Engineer: The target is Transferase hexapeptide (Six repeat-containing protein) from Paenibacillus, possibly one domain of it: MSESGTFIGNNNTIGHGAILHNCMIGNDNVIGMNAVVLDGTTIENENVIAAGSVITGNSKITNRQLVAGSPGQVKKELSGNSLWWVQESSKQYLKLVERYDNQYKYTSALKS

The starting minibinder is: MVRIDTDGDAPLEIVVREKGEYVLVAIENTSDRPVRVDMQYGDQRETVVLLPGQARVRPFRRN

In silico complex, binder last:
Amino acid sequence: MSESGTFIGNNNTIGHGAILHNCMIGNDNVIGMNAVVLDGTTIENENVIAAGSVITGNSKITNRQLVAGSPGQVKKELSGNSLWWVQESSKQYLKLVERYDNQYKYTSALKS
Amino acid sequence: MVRIDTDGDAPLEIVVREKGEYVLVAIENTSDRPVRVDMQYGDQRETVVLLPGQARVRPFRRN
Repeated sequence: MSESGTFIGNNNTIGHGAILHNCMIGNDNVIGMNAVVLDGTTIENENVIAAGSVITGNSKITNRQLVAGSPGQVKKELSGNSLWWVQESSKQYLKLVERYDNQYKYTSALKS
Repeated sequence: MVRIDTDGDAPLEIVVREKGEYVLVAIENTSDRPVRVDMQYGDQRETVVLLPGQARVRPFRRN
């Protein structure tokens, strides 16, 4: 990895209150509300990290896993049908955009 | 990949989604203090201070 910071790929939803510190998150993941993901951890693709989980440093979470607990442990593999919450994550994105659009409209008006 | 860094461990809400020629980053400060957020995608950078509960949507051009 380069400098400090967290690297986040495509179609990820990081739930309300989550703390990410120097980790790498691939694609199509849901990180549950108030989850903590610590230094050196790699989360690949299509995973769900249950709300409130603590993923300890240098963890390697591969693909299509449900991970829960403190420390976080793989609980089961997710199937194609159980990935519908990736779609629900996109709906949460729309909520966030709507809140931001109200703020941005005022800023854009000032710049135009 | 989008790099996100903050001034300390800050609880956030983040959505990253590719749309057309852009990668959209929506980020909300869910803490009760101001948070400085550094975002980077390739050679594109933005630093923003989010007050408690504030959010930002930043489109980065996809390579």

Analyst: All structures and outcomes here are computed, not measured.

Engineer: Round 1 puts L12M into the binder's second strand. What happens?

Analyst: It is predicted to be tolerated, with no real change, and is not kept. Leucine and methionine both hydrogen-bond to target Gly17 and Ala18 backbone to backbone, which may explain why the swap matters little.

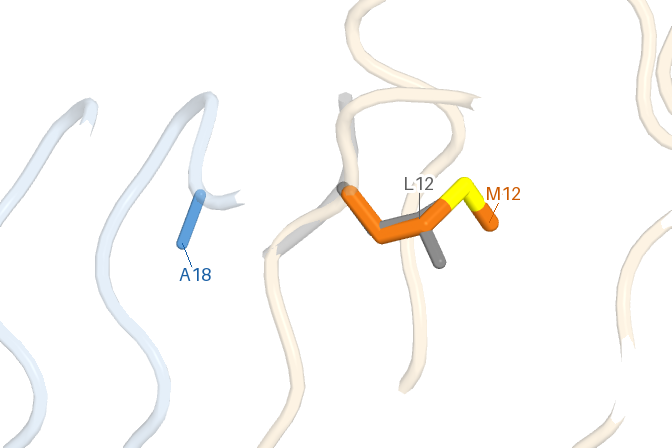
L12M beside target Ala18, with the old side chain gray, the new one orange and target residues blue. Each close-up shows one of several predicted models, with close polar atoms joined by dashes; the text counts only contacts that most of the models share.

Engineer: What about E13H with A26I?

Analyst: The pair is predicted to be very damaging and is dropped. Binder His13 loses the glutamate's hydrogen bond to target His16, bonding instead to Tyr93 and the Ile14 backbone. Binder Ile26 adds target Val97 to the alanine's Tyr93 contact. The lost bond or the extra bulk could be responsible.

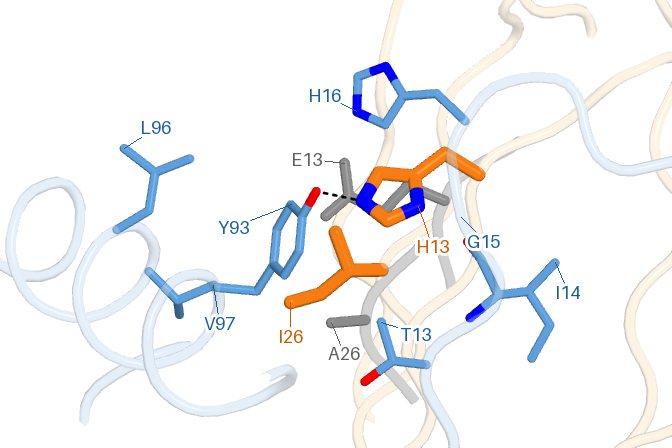
E13H and A26I with target His16, Tyr93 and Val97.

Engineer: Round 3 combines V2I and E28L.

Analyst: These are predicted to be severely damaging. Binder Val2 paired its backbone with target Ile8, while binder Glu28 only grazed target His16. The variant has no reliable placement, so I cannot trace the cause.

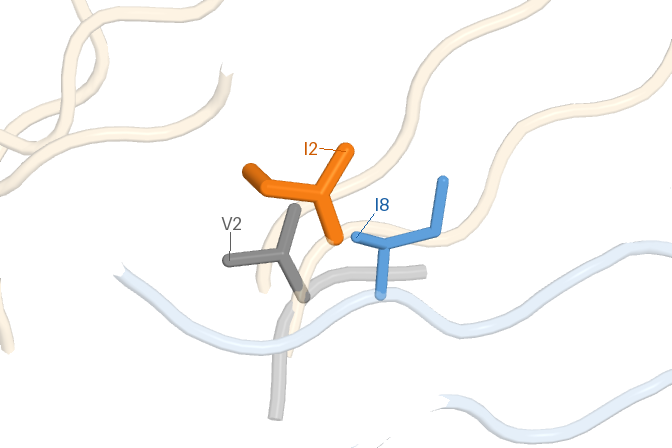
V2I beside target Ile8.

Engineer: And V15T with R56M?

Analyst: This too is predicted to be very damaging, leaving the binding mode uncertain. Binder Val15 rested on target Tyr93, and binder Arg56 brushed target Tyr104. Threonine's hydroxyl may suit that aromatic contact poorly, but the two mutations cannot be separated.

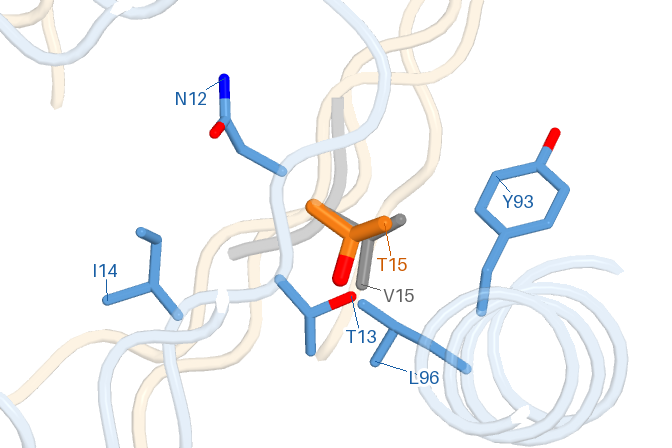
V15T laid onto the earlier design's pose, near target Thr13, Tyr93 and Leu96.

Engineer: How does E28Y fare alone?

Analyst: It is predicted to be highly damaging, with no dependable pose. The glutamate's faint contact with target His16 does not explain so large a loss, though a tyrosine ring may be too bulky here. The starting design remains the running best.

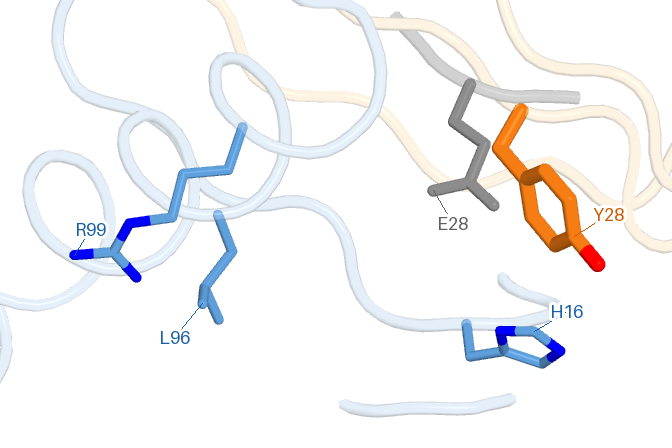
E28Y near target His16, Leu96 and Arg99.

Engineer: Round 6 pairs L12M with A55P.

Analyst: The combination is predicted to be advantageous and becomes the running best. Binder Met12 keeps the same backbone bonds and was neutral alone, which points to the proline, at least alongside methionine.

The contacts do not explain the gain. Binder Ala55 skimmed target Tyr100, Pro55 has no consistent partner, and binder Val15 and Ala26 loosen from target Tyr93. Proline might help by restricting the binder's backbone.

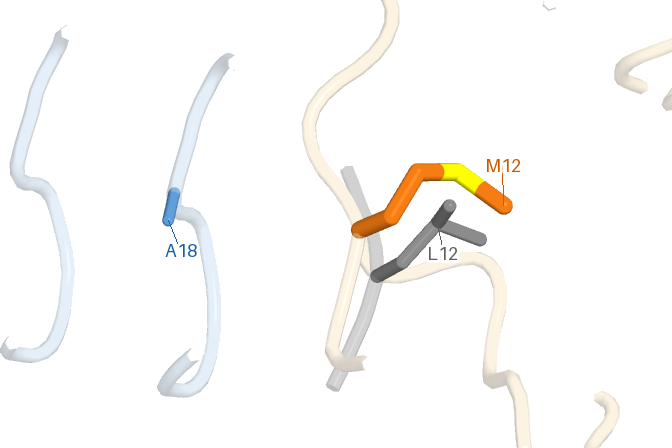
L12M beside target Ala18.

Engineer: What does V15F do on that background?

Analyst: It is predicted to be tolerated, without a gain, so valine stays. Where the valine made only glancing contacts, the ring lies against target Thr13, Gln92, Tyr93 and Leu96. There seems to be room for a larger hydrophobic side chain, but filling it brings no predicted benefit.

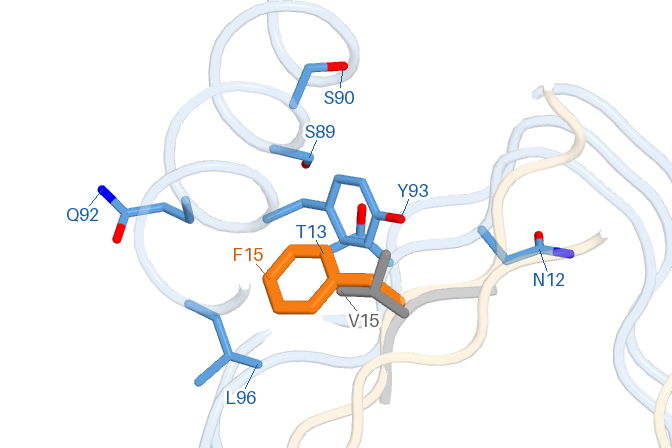
V15F among target Thr13, Gln92, Tyr93 and Leu96.

Engineer: Next is L24V, in the binder's third strand.

Analyst: This mutation is predicted to be advantageous and joins the running best. Binder Leu24 had no lasting contact, whereas Val24 sits against target Tyr93. Binder Glu13 also reaches target Leu96, and binder Val15 reaches Ser89 and Gln92, although hydrogen bonds to target Asn11 and Asn12 go. The shorter, strand-favoring valine may let the sheet settle against the target's helix.

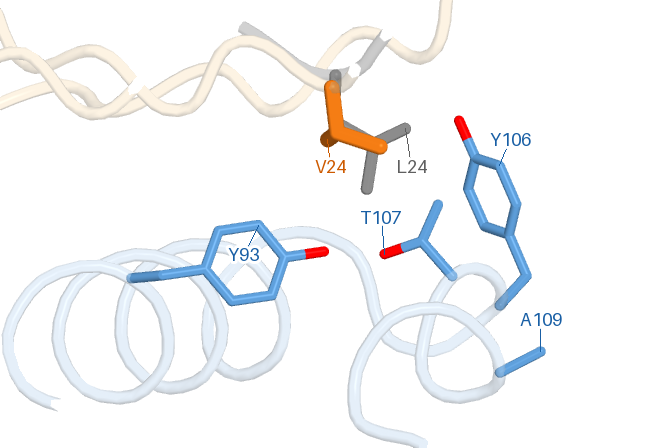
L24V beside target Tyr93.

Engineer: Round 9 brings R17Q and R56E.

Analyst: Together they are predicted to be very damaging. Binder Arg17 hydrogen-bonded to target Ser89 and lay against Ser90 and Tyr93, whereas Gln17 bonds to Ser90 and touches Leu94. Binder Glu56 loses the arginine's bond to target Tyr100.

The pose shifts, and binder Glu13 leaves target Gln92 and Leu96. Removing two positive charges while adding a negative one may upset the fit, and both mutations are discarded.

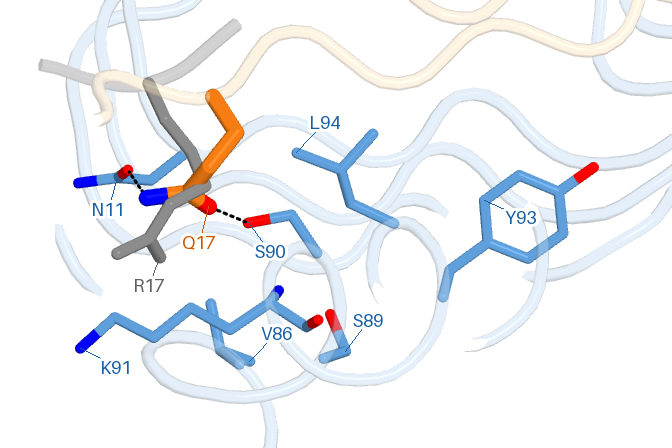
R17Q near target Ser89, Ser90, Tyr93 and Leu94.

Engineer: What about V2G with M12Q?

Analyst: They are predicted to be severely damaging, and the complex no longer takes a trustworthy shape. Binder Val2 paired with target Ile8, and binder Met12 with Gly17 and Ala18. Those are backbone bonds, but flexible glycine or polar glutamine could destabilize the strands that present them.

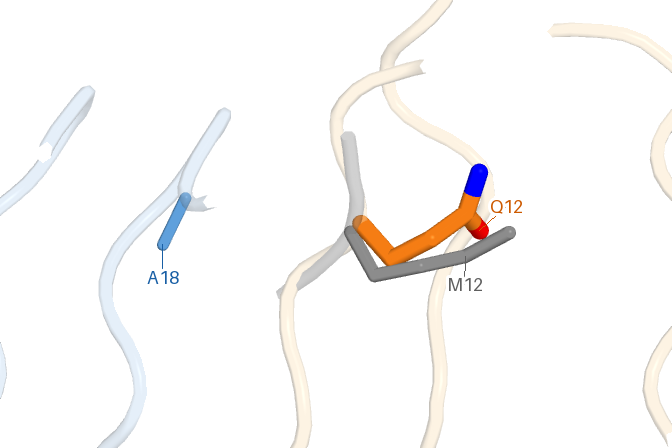
M12Q laid onto the earlier design's pose, beside target Ala18.

Engineer: Round 11 introduces D9F and R56F.

Analyst: This pair is predicted to be advantageous and is carried forward. In a binder loop, Phe9 gives up the aspartate's hydrogen bond to target His21 but lies against both His21 and Ile19, plausibly covering a hydrophobic patch. Binder Phe56 only brushes target Tyr100, losing the arginine's bond, while the backbone of binder Gly53 gains one to target Arg99. Phe9 offers the clearer explanation, but neither mutation appears alone.

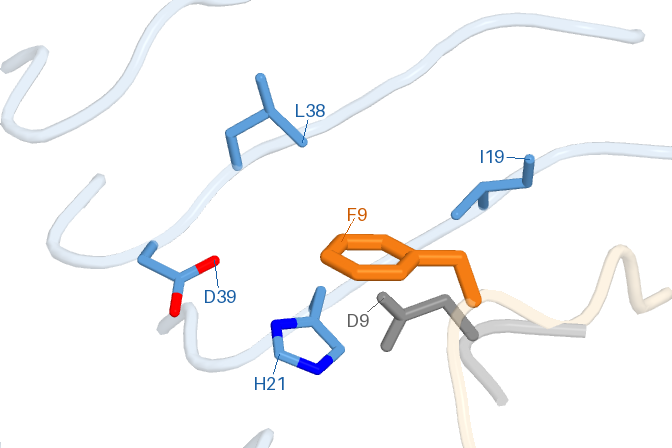
D9F near target Ile19 and His21.

Engineer: How does Q54E compare with the running best?

Analyst: It is predicted to be tolerated, leaving things about level, and is not adopted. Both side chains only graze target Gln103, so the added charge probably has little to act on. Binder Glu13 loses its bond to target Gln92 without evident cost.

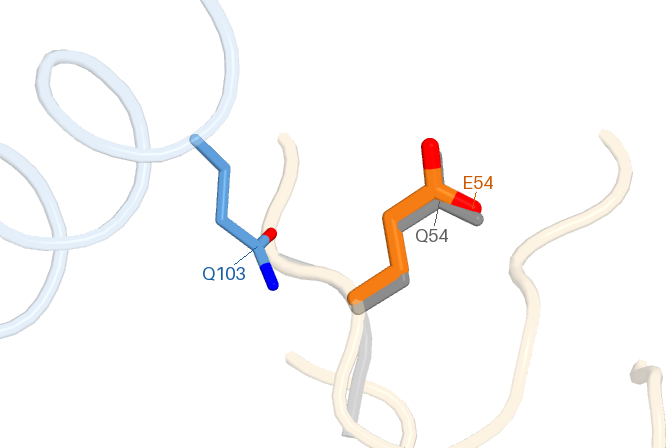
Q54E beside target Gln103.

Engineer: And E28L with F56L?

Analyst: These are predicted to be tolerated, with no improvement to keep. Binder Glu28 by now forms a salt bridge with target Arg99, and leucine replaces it with packing against Leu96 and Arg99, perhaps an even trade. Binder Leu56 stays as marginal to target Tyr100 as the phenylalanine. So the loss in round 3 may reflect V2I or the earlier background.

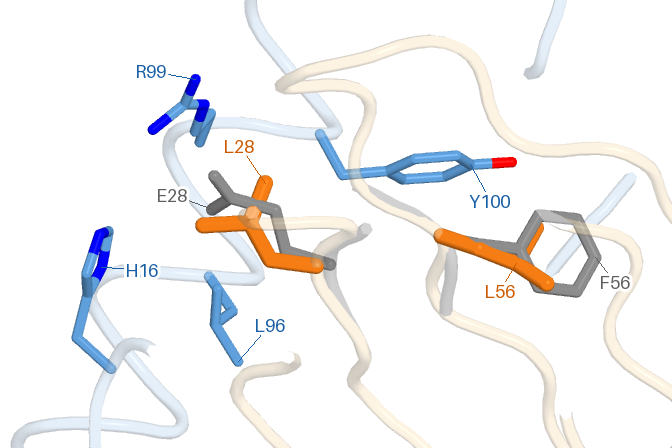
E28L and F56L with target Leu96, Arg99 and Tyr100.

Engineer: Round 14 is E18Q.

Analyst: The mutation is predicted to be tolerated, making little difference, and glutamate stays. The amide still hydrogen-bonds to target Asn10, suggesting that this contact needs no charge. Binder Arg17 gains a bond to target Asn11, while binder Gly53 loses its bond to Arg99.

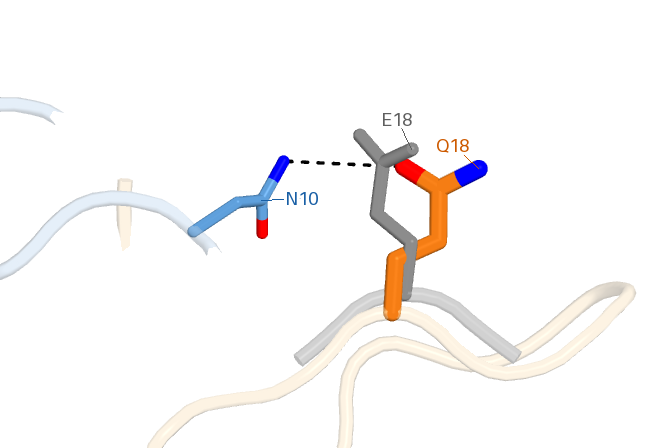
E18Q beside target Asn10.

Engineer: What comes of E28I with T30Y?

Analyst: The pair is predicted to be highly damaging. Binder Ile28 touches target Leu96 but loses the Arg99 salt bridge. Binder Tyr30 lies on target His16 and Gly17 without the threonine's bond to the Gly17 backbone, and binder Glu13 loses its bonds to His16 and Gln92.

Since leucine could replace the salt bridge, I suspect crowding by the tyrosine or by isoleucine's branched shape.

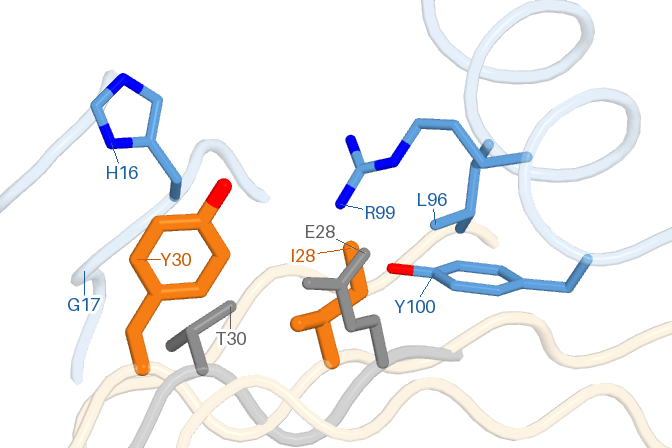
T30Y and E28I with target His16, Gly17, Leu96 and Arg99.

Engineer: Round 16 combines M12D and Q54S.

Analyst: This is predicted to be very damaging, with no credible docked arrangement. Binder Gln54 hardly met target Gln103 and accepted glutamate, whereas binder Met12 paired with target Gly17 and Ala18. Aspartate, charged and poorly suited to strands, is the likelier cause, though it is not isolated.

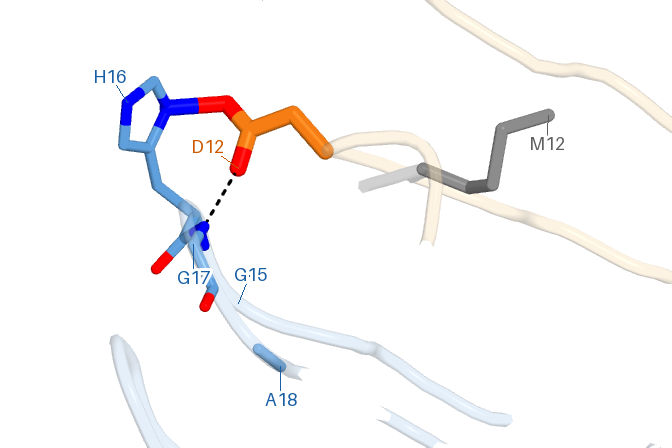
M12D near target Gly17 and Ala18.

Engineer: And E18D with T30V?

Analyst: The pair is predicted to be tolerated and leaves the running best unchanged. Binder Asp18 still touches target Asn10, and binder Val30 touches His16 and Gly17, but both lose their hydrogen bonds. Those bonds appear dispensable, and valine's threonine-like size may be what lets it fit.

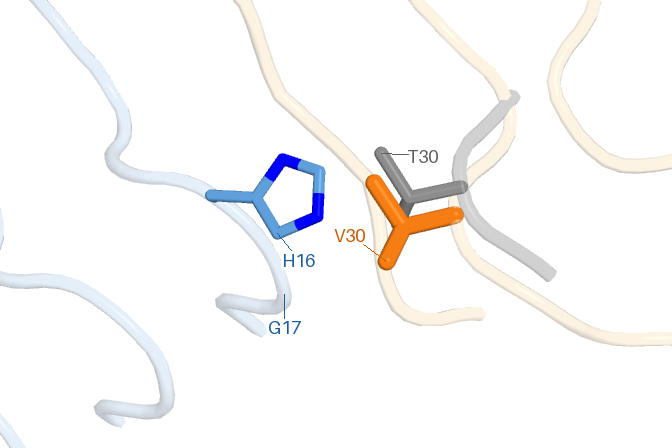
T30V beside target His16 and Gly17.

Engineer: Which design comes out best overall?

Analyst: The one from round 11, carrying D9F, L12M, L24V, A55P and R56F. It is predicted to be far better than the start, with a confidently modelled interface.

Its sequence is: MVRIDTDGFAPMEIVVREKGEYVVVAIENTSDRPVRVDMQYGDQRETVVLLPGQPFVRPFRRN

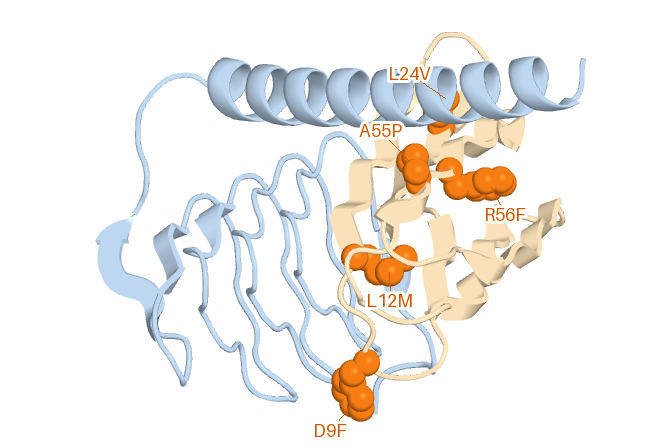
The final complex, with the target pale blue, the binder pale orange and side chains that differ from the start as orange spheres.

Engineer: So what does this target want from a binder?

Analyst: The predictions favor backbone pairing from binder positions 2, 4, 12, 14 and 16 along the target's stretch from Thr6 to Ala18. They favor keeping valine at 2 and leucine or methionine at 12, with Phe9 against target Ile19 and His21.

On the target's helix, they favor hydrophobic binder residues around Tyr93: valine or phenylalanine at 15, and compact Val24 and Ala26. Binder Pro55 and Val57 cover target Tyr100 in the final model. Binder Glu13 bonds to target His16 and Gln92, and binder Arg17 to Ser90, and both look worth retaining. In the improved binder, position 28 can meet target Arg99 with glutamate or leucine, while 18 and 54 accept similar polar residues and 30 accepts threonine or valine.

The predictions argue against tyrosine at binder position 28. They also discourage glycine at 2, polar residues at 12 or 15, extra bulk at 26 or 30, and acid at 56, though that evidence comes only from paired mutations.